Interviewer: The target is a SpoIIAA-like protein from Mariprofundus: MPIQNSVDTNERIVYSTCVGKMSKEDFIEYVKEIWSHGDYYGFNELFDVTRGDWSEFNFSYLIEVAKNAAMLRTIDPESKLAWVVLEGKQRELTEFYKSVKLLTQGNRSRSLEAFYSKGDAMRWLRKK

The starting nanobody is: EVQLVESGGGLVQAGGSLRLSCVASGIILSPLFNAWYRQPPGNERDWVATIGRYGTDYADSVKGRFTVSRDNAKNTLYLQMNSLEPEDTATYYCWDRSYKIWGQGTLVTVSS

Structure prediction before any mutation:
């Protein structure tokens, strides 16, 4: 499993870091393990993807991911998801996924934003 | 005035080809990526193809038959559709992420 997690129950933030290859199966297992049970309802997430290998993720797979995520009701749509990304392909894929969520789920999915630094991501997550 | 205008649709027999255009006016098409969607009669709007700086990809149902391209100087997104099948019958739309707008659509009808 290339994703490591830690949870700050005080700030209500899940910290996720990807290092190494992220398969489609690994991503699905991550979502099930962390987000399908509802224990972190209302928690924001900071996801650092900068050191991950996302070569299995392309535009067509992100359509599938959005469909699967739309079936989850254990994630608070008022919560925020911040992805820390590298400029280039990671940013492009993240912005595409953001657009698919908007077009297929509207306001029933958590807000997603891309950042180039953890600092900017944390600043956004802490806004009221 | 800000708008996207799709054109190039029409009636074509199965096996035929069409080239769709989406011309933006009053805005510049997003430089990050541009996408085509389609809505078959009585069905939901489905993703067709996306072209970006770092990749291009297609829905499985059109892969190998459709080609998306763009001409930034003309502010135009294209969809070349070859080997058309009756299942390709739909209204085709382009979408701009920066302004979150659709065009009016262009109807493609493929007869058997």
């Amino acid at each position: 499993m290339p994703i490591q997690n830690s949870v700050d129950t005080n700030e209500r933030i899940v910290y996720s870091t990807c290092v190494g290859k992220m398969s489609k199966e690994d991503f699905i297992e991550y979502v099930k393990e962390i987000w399908s049970h509802g224990d972190y309802y209302g928690f924001n997430e900071l996801f650092d993807v900068t050191r991950g290998d996302w070569s299995e993720f392309n535009f067509s797979y992100l359509i599938e991911v959005a469909k699967n995520a739309a079936m989850l009701r254990t994630i608070d749509p008022e919560s925020k998801l911040a992805w820390v990304v590298l400029e280039g392909k990671q940013r492009e894929l993240t912005e595409f996924y953001k657009s698919v969520k908007l077009l297929t789920q509207g306001n029933r999915s958590r807000s997603l934003e891309a950042f180039y630094s953890k600092g900017d991501a944390m600043r956004w997550l802490r806004k009221k | 005035e800000v708008q996207l205008v799709e054109s190039g649709g029409g009636l074509v027999q199965a096996g035929g080809s069409l080239r769709l255009s989406c011309v933006a006016s009053g805005i510049i098409l997003s430089p990050l990526f541009n996408a085509w969607y389609r809505q078959p009669p009585g069905n939901e709007r489905d993703w067709v193809a996306t072209i970006g700086r770092y990749g291009t990809d297609y829905a499985d149902s059109v892969k190998g038959r459709f080609t998306v391209s763009r001409d930034n100087a003309k502010n135009t997104l294209y969809l070349q559709m070859n080997s058309l099948e009756p299942e390709d019958t739909a209204t085709y739309y382009c979408w701009d992420r920066s302004y979150k707008i659709w065009g009016q659509g262009t109807l493609v009808t493929v007869s058997s």

Designer: All structures and binding effects here are computed rather than measured, and may be mistaken.

Interviewer: Numbering each chain sequentially, what does Y54N do to the nanobody?

Designer: Tyr54, in CDR2, lies against the target's Gly88, Lys89 and Glu92, with a backbone hydrogen bond to Glu92. Computed binding goes down sharply. The mutant has no reliable placement, perhaps because asparagine cannot cover the surface the ring does.

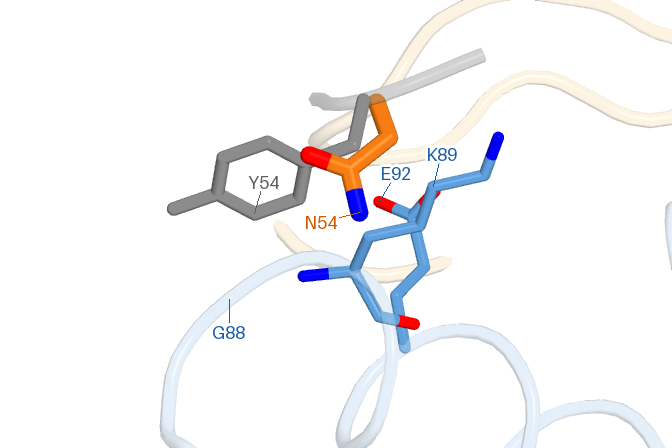
Y54N is overlaid on the starting pose, with the old side chain gray, the new one orange, and target Gly88, Lys89 and Glu92 blue. Only one of the repeated predictions is pictured each time, with dashes for its possible hydrogen bonds; the description keeps to bonds found in a majority of the models.

Interviewer: And R53S, next door?

Designer: Arg53 makes a backbone hydrogen bond to target Glu92. The modelled interface improves, and this mutant becomes the baseline for further substitutions. Serine keeps that bond, so the contacts leave the gain unexplained.

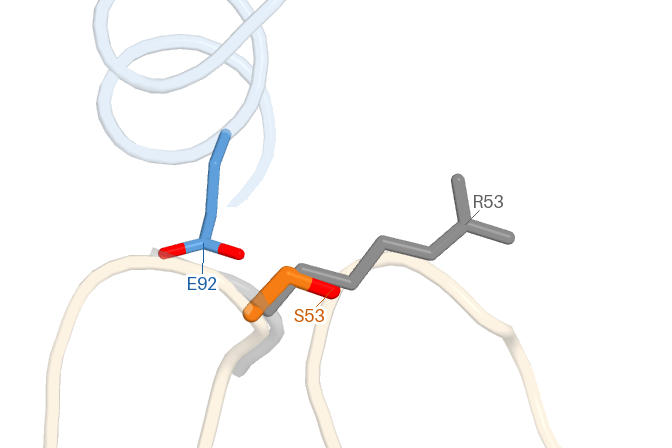
R53S is shown beside target Glu92.

Interviewer: What about Y54E?

Designer: This replaces the ring resting on target Gly88, Lys89 and Glu92. The modelled interface deteriorates badly, with no dependable pose. Losing the ring probably hurts, and Glu92 may also repel the new acid.

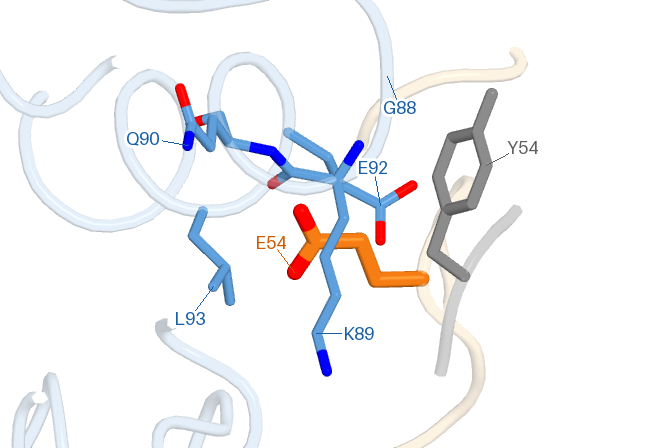
Y54E is overlaid on the baseline pose near target Gly88, Lys89 and Glu92.

Interviewer: How does D57R fare?

Designer: Asp57, in CDR2, touches target Asn58, Phe59 and Ser60, hydrogen bonding to Asn58 and to Ser60's side chain and backbone. Computed binding goes far down, and no convincing complex emerges. A long, positive side chain presumably cannot replace a compact hydrogen bond acceptor.

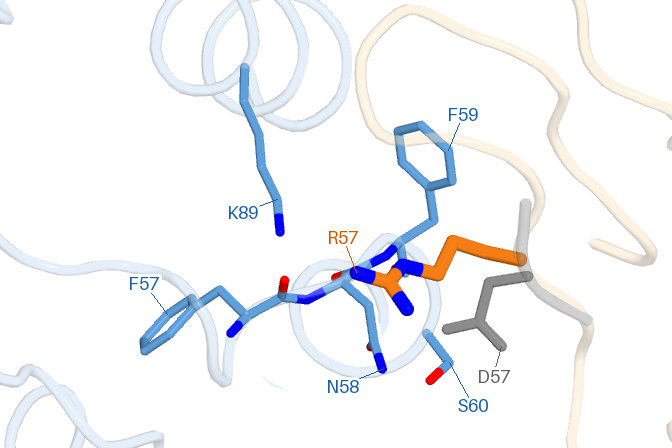
D57R is overlaid on the baseline pose near target Asn58, Phe59 and Ser60.

Interviewer: What happens with G55Q?

Designer: Gly55, in CDR2, only grazes target Phe59 and Glu92. Computed binding goes up, giving a new baseline. Gln55 rests against target Asn58 and Phe59, and binder Lys100 meets target Leu102. The added packing may outweigh the hydrogen bond lost between binder Asp57 and target Asn58.

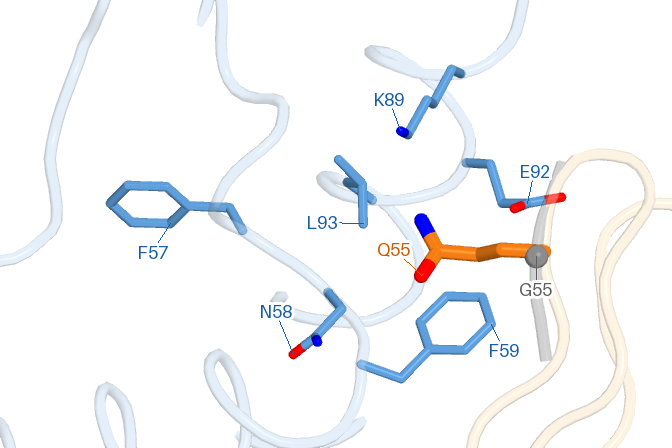
G55Q appears with target residues including Asn58, Phe59 and Glu92.

Interviewer: And D57T?

Designer: Asp57 now hydrogen bonds to the target backbone at Phe59 and Ser60, and to Ser60's side chain. The modelled interface deteriorates severely, leaving no trustworthy pose. Threonine is small and polar, so the site seems to need the carboxylate itself, a good partner for backbone amides at the start of a helix.

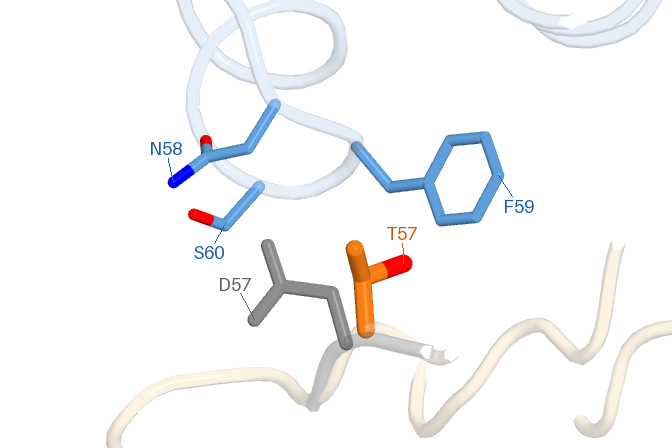
D57T is shown with target Asn58, Phe59 and Ser60.

Interviewer: What comes of S53N+T56N+Y58T+R97Y?

Designer: In CDR2, Ser53 has the backbone bond to target Glu92, while Thr56 and Tyr58 skim target Phe59 and Ser60, respectively. Arg97, in CDR3, forms a salt bridge with target Glu95 but sits near the target's positive Arg91. The modelled interface improves, and all four substitutions enter the baseline.

Tyr97 hydrogen bonds to target Glu95 and lies against it and Ser99, while the three CDR2 positions keep their contacts. Binder Trp95 gains a hydrogen bond to target Ser99, and binder Leu32 leaves target Glu92. Ring packing and reduced repulsion could explain the gain, but no substitution can be credited alone.

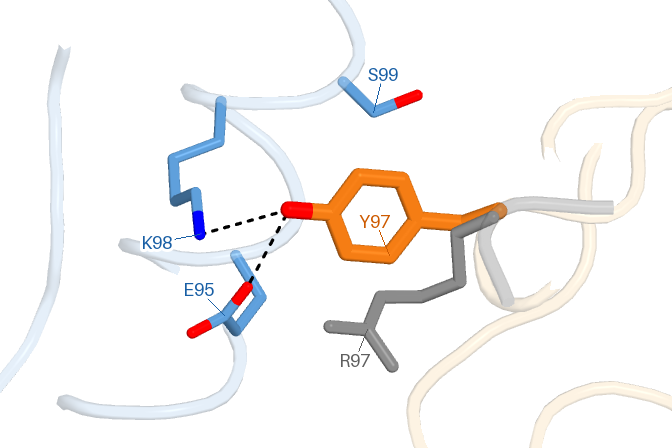
R97Y is shown with target Glu95, Lys98 and Ser99.

Interviewer: What does L32N do in CDR1?

Designer: Leu32 leans on target Glu95. Computed binding goes down, so leucine stays. Asn32 finds no lasting contact, and binder Phe33 and Trp47 lose target Ser99 and Phe96, respectively. Although other contacts form, leucine's nonpolar bulk may help seat the loop.

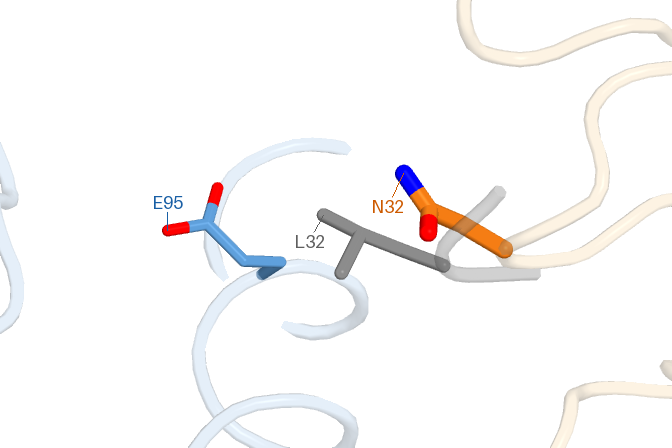
L32N appears beside target Glu95.

Interviewer: And L32I+G52T+Y54V+D57S?

Designer: Leu32 touches target Glu95, and Gly52 brushes target Phe59 and Glu92. Tyr54 and Asp57 hold their patches around target Glu92 and Ser60. Computed binding goes down steeply, with no credible pose. Losing the ring and the carboxylate is a plausible cause, though the four effects cannot be separated.

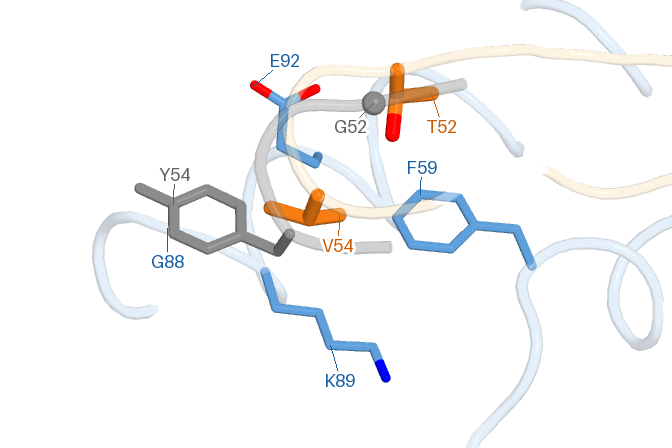
Y54V and G52T are shown with target Phe59, Gly88, Lys89 and Glu92.

Interviewer: How about Y54L?

Designer: Tyr54 spans target Gly88, Lys89 and Glu92. With leucine, the modelled interface deteriorates greatly. Leu54 keeps Gly88, Glu92 and the backbone bond but misses Lys89, and packing shifts elsewhere. Hydrophobicity alone seems insufficient where a broad, flat ring fits.

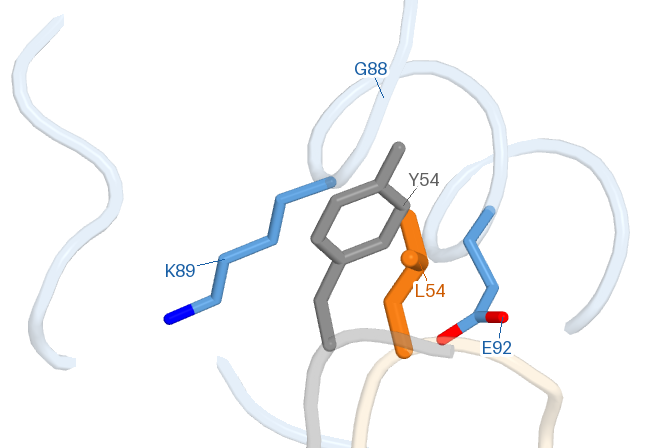
Y54L appears with target Gly88, Lys89 and Glu92.

Interviewer: What is the effect of T58A?

Designer: Binder Thr58 hardly reaches target Ser60. Computed binding is about level, and the baseline keeps threonine. Alanine makes equally slight contact, suggesting that this side chain contributes little.

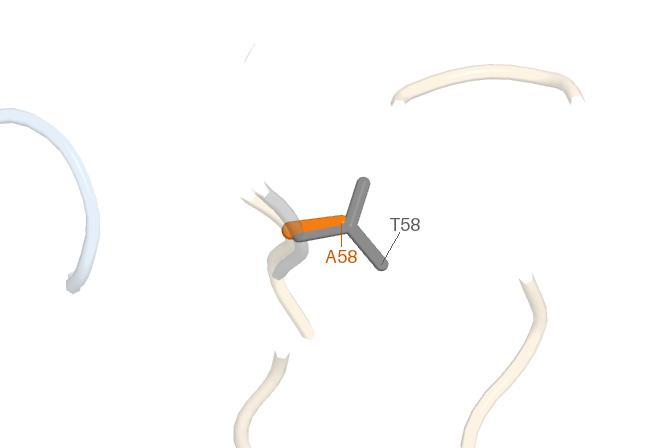
T58A is shown with no target residue near enough to draw.

Interviewer: And T50V?

Designer: Thr50, in CDR2, sits against target Phe59 and Phe96. Computed binding goes down a long way. Valine still touches both rings, but binder Leu32, Phe33 and Trp47 lose contacts while others appear, including a salt bridge from binder Asp46 to target Lys67. Valine is nearly threonine's shape, so the hydroxyl may matter, though it shows no bond to the target.

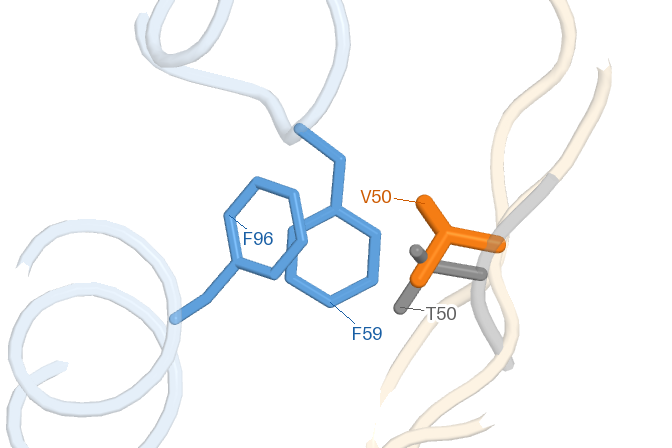
T50V is shown with target Phe59 and Phe96.

Interviewer: What does F33I do?

Designer: Phe33, in CDR1, covers Glu95, Phe96 and Ser99 on a target helix. The modelled interface deteriorates heavily. Ile33 touches target Glu92 and Phe96 instead, and binder Trp47 loses its contact with Phe96. A branched side chain probably cannot lie along the helix as the ring does.

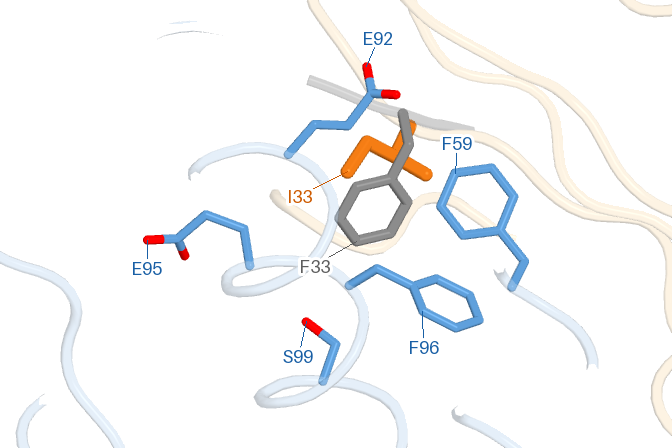
F33I appears with target residues including Glu92, Glu95, Phe96 and Ser99.

Interviewer: How does Q55D compare?

Designer: Gln55 rests on target Asn58 and Phe59. Computed binding is essentially unchanged, and glutamine stays. Asp55 only brushes these and target Lys89 and Glu92, so glutamine's packing may not be why it outperforms glycine. Simply having a side chain might steady the loop.

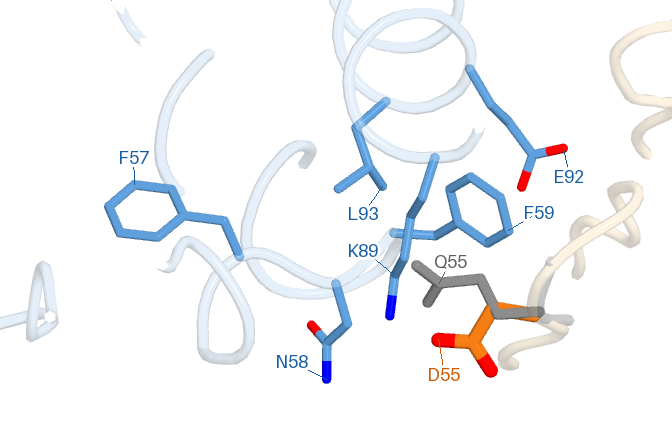
Q55D is shown among target residues including Asn58, Phe59, Lys89 and Glu92.

Interviewer: And G52L?

Designer: Gly52, in CDR2, makes only glancing contact with target Phe59 and Glu92. Down goes computed binding, by a wide margin, and the nanobody cannot be placed reliably. There may be no room for leucine, or the loop may need glycine's backbone freedom.

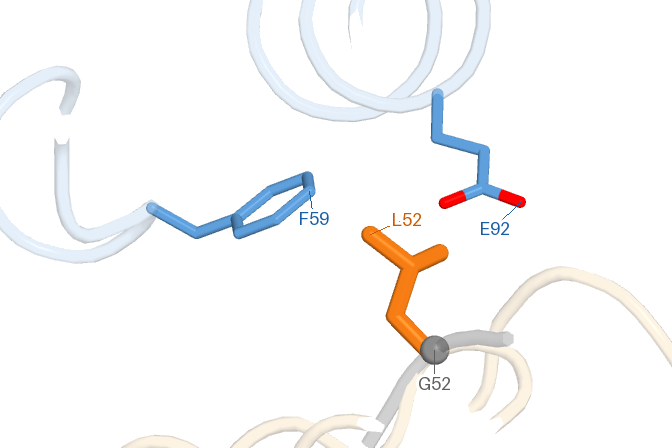
G52L appears near target Phe59 and Glu92.

Interviewer: What about T50L?

Designer: Thr50 contacts the target's Phe59 and Phe96 rings. The modelled interface deteriorates sharply. Leucine retains both, but binder Trp47 loses target Phe59, and CDR1 contacts rearrange. As with valine, a purely nonpolar residue here seems to disturb its neighbours' fit.

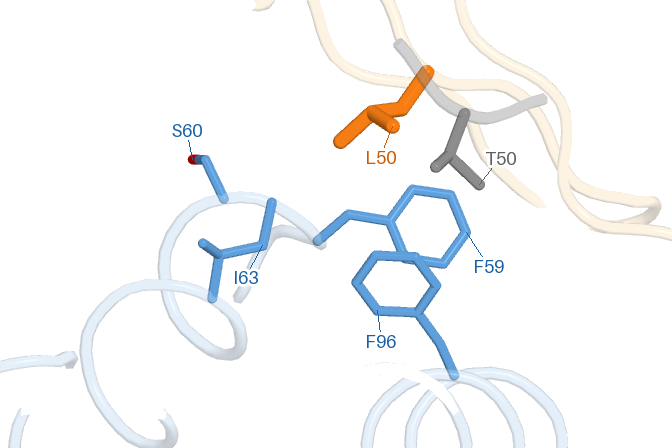
T50L is shown with target Phe59, Ser60, Ile63 and Phe96.

Interviewer: What happens with Y97W?

Designer: Tyr97 lies on target Glu95 and Ser99, hydrogen bonding to Glu95. Computed binding holds roughly steady, so tyrosine remains. Tryptophan keeps that bond and packs against target Lys98 and Ser99, suggesting that either aromatic hydrogen bond donor serves.

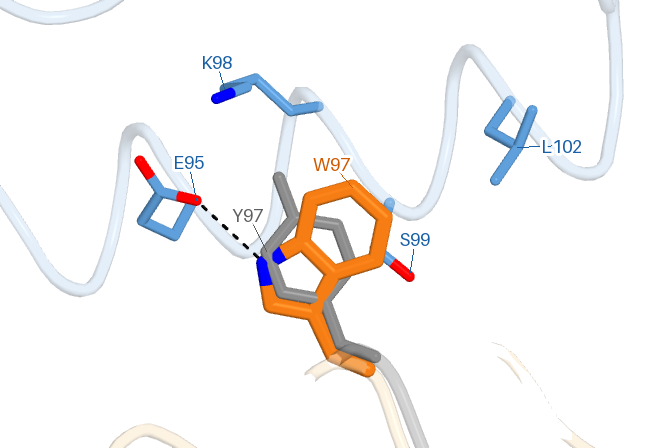
Y97W appears with target Glu95, Lys98, Ser99 and Leu102.

Interviewer: And F33P+Y54Q+D57G+Y97S?

Designer: The binder's Phe33, Tyr54 and Tyr97 line the target from Gly88 to Ser99, while Asp57 bonds to target Ser60. Computed binding goes down drastically, and no pose is dependable. Removing three rings and the carboxylate together probably strips away too much of the interface.

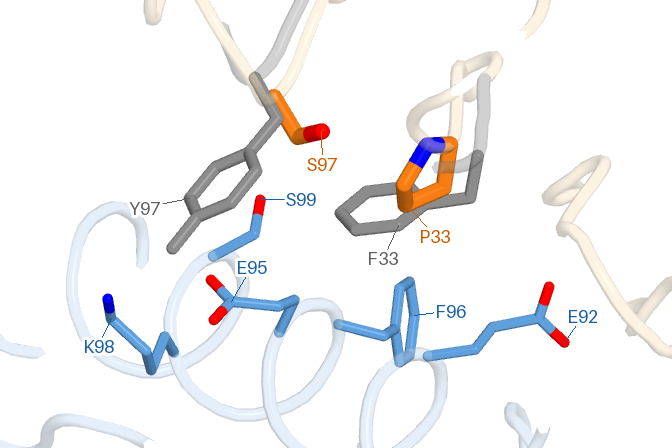
F33P and Y97S are overlaid on the baseline pose near target Glu95, Phe96 and Ser99.

Interviewer: How does F33Y+I51E+Y54F+Y97F fare?

Designer: The same three rings line that stretch, and binder Ile51 just grazes target Phe59. The modelled interface deteriorates, so the baseline stands. Tyr33 bonds to the backbone of target Glu95 but leaves Ser99, and Phe54 keeps tyrosine's contacts. Phe97 loses the bond to target Glu95 and lies on Lys98, Ser99 and Leu102, while Glu51 has no stable target contact. The lost bond or the new charge could be responsible, but neither is isolated.

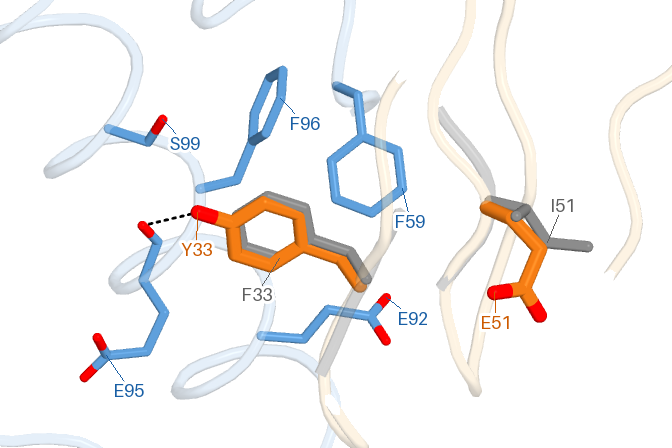
F33Y and I51E are shown with target residues including Phe59, Glu95, Phe96 and Ser99.

Interviewer: Which design comes out best overall?

Designer: The one carrying R53N+G55Q+T56N+Y58T+R97Y, with computed binding far above the start and a confidently modelled interface: EVQLVESGGGLVQAGGSLRLSCVASGIILSPLFNAWYRQPPGNERDWVATIGNYQNDTADSVKGRFTVSRDNAKNTLYLQMNSLEPEDTATYYCWDYSYKIWGQGTLVTVSS

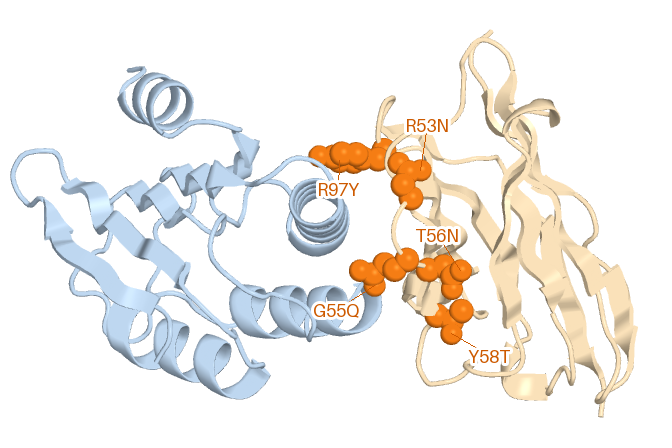
The whole final complex shows the target pale blue, the binder pale orange, and side chains that differ from the start as orange spheres.

Interviewer: What does this target want from a binder?

Designer: The predictions favor aromatic rings along the target helix bearing Glu92 and Glu95: binder Tyr54, Phe33, and tyrosine or tryptophan at 97, with Leu32 alongside. Around target Phe59 and Ser60, they favor the binder's Asp57 carboxylate, small polar Thr50 and Gly52. Binder Trp47 covers target Phe59, Ile63 and Phe96, while binder Tyr37, Trp95, Lys100 and Trp102 cover the target's Leu102 and Leu103 patch, though no mutant tests these.

Binder positions 53, 55 and 58 appear more forgiving. The predictions argue against nonaromatic residues at 33 or 54, aliphatic replacements at 50, bulk at 52, and giving up aspartate at 57.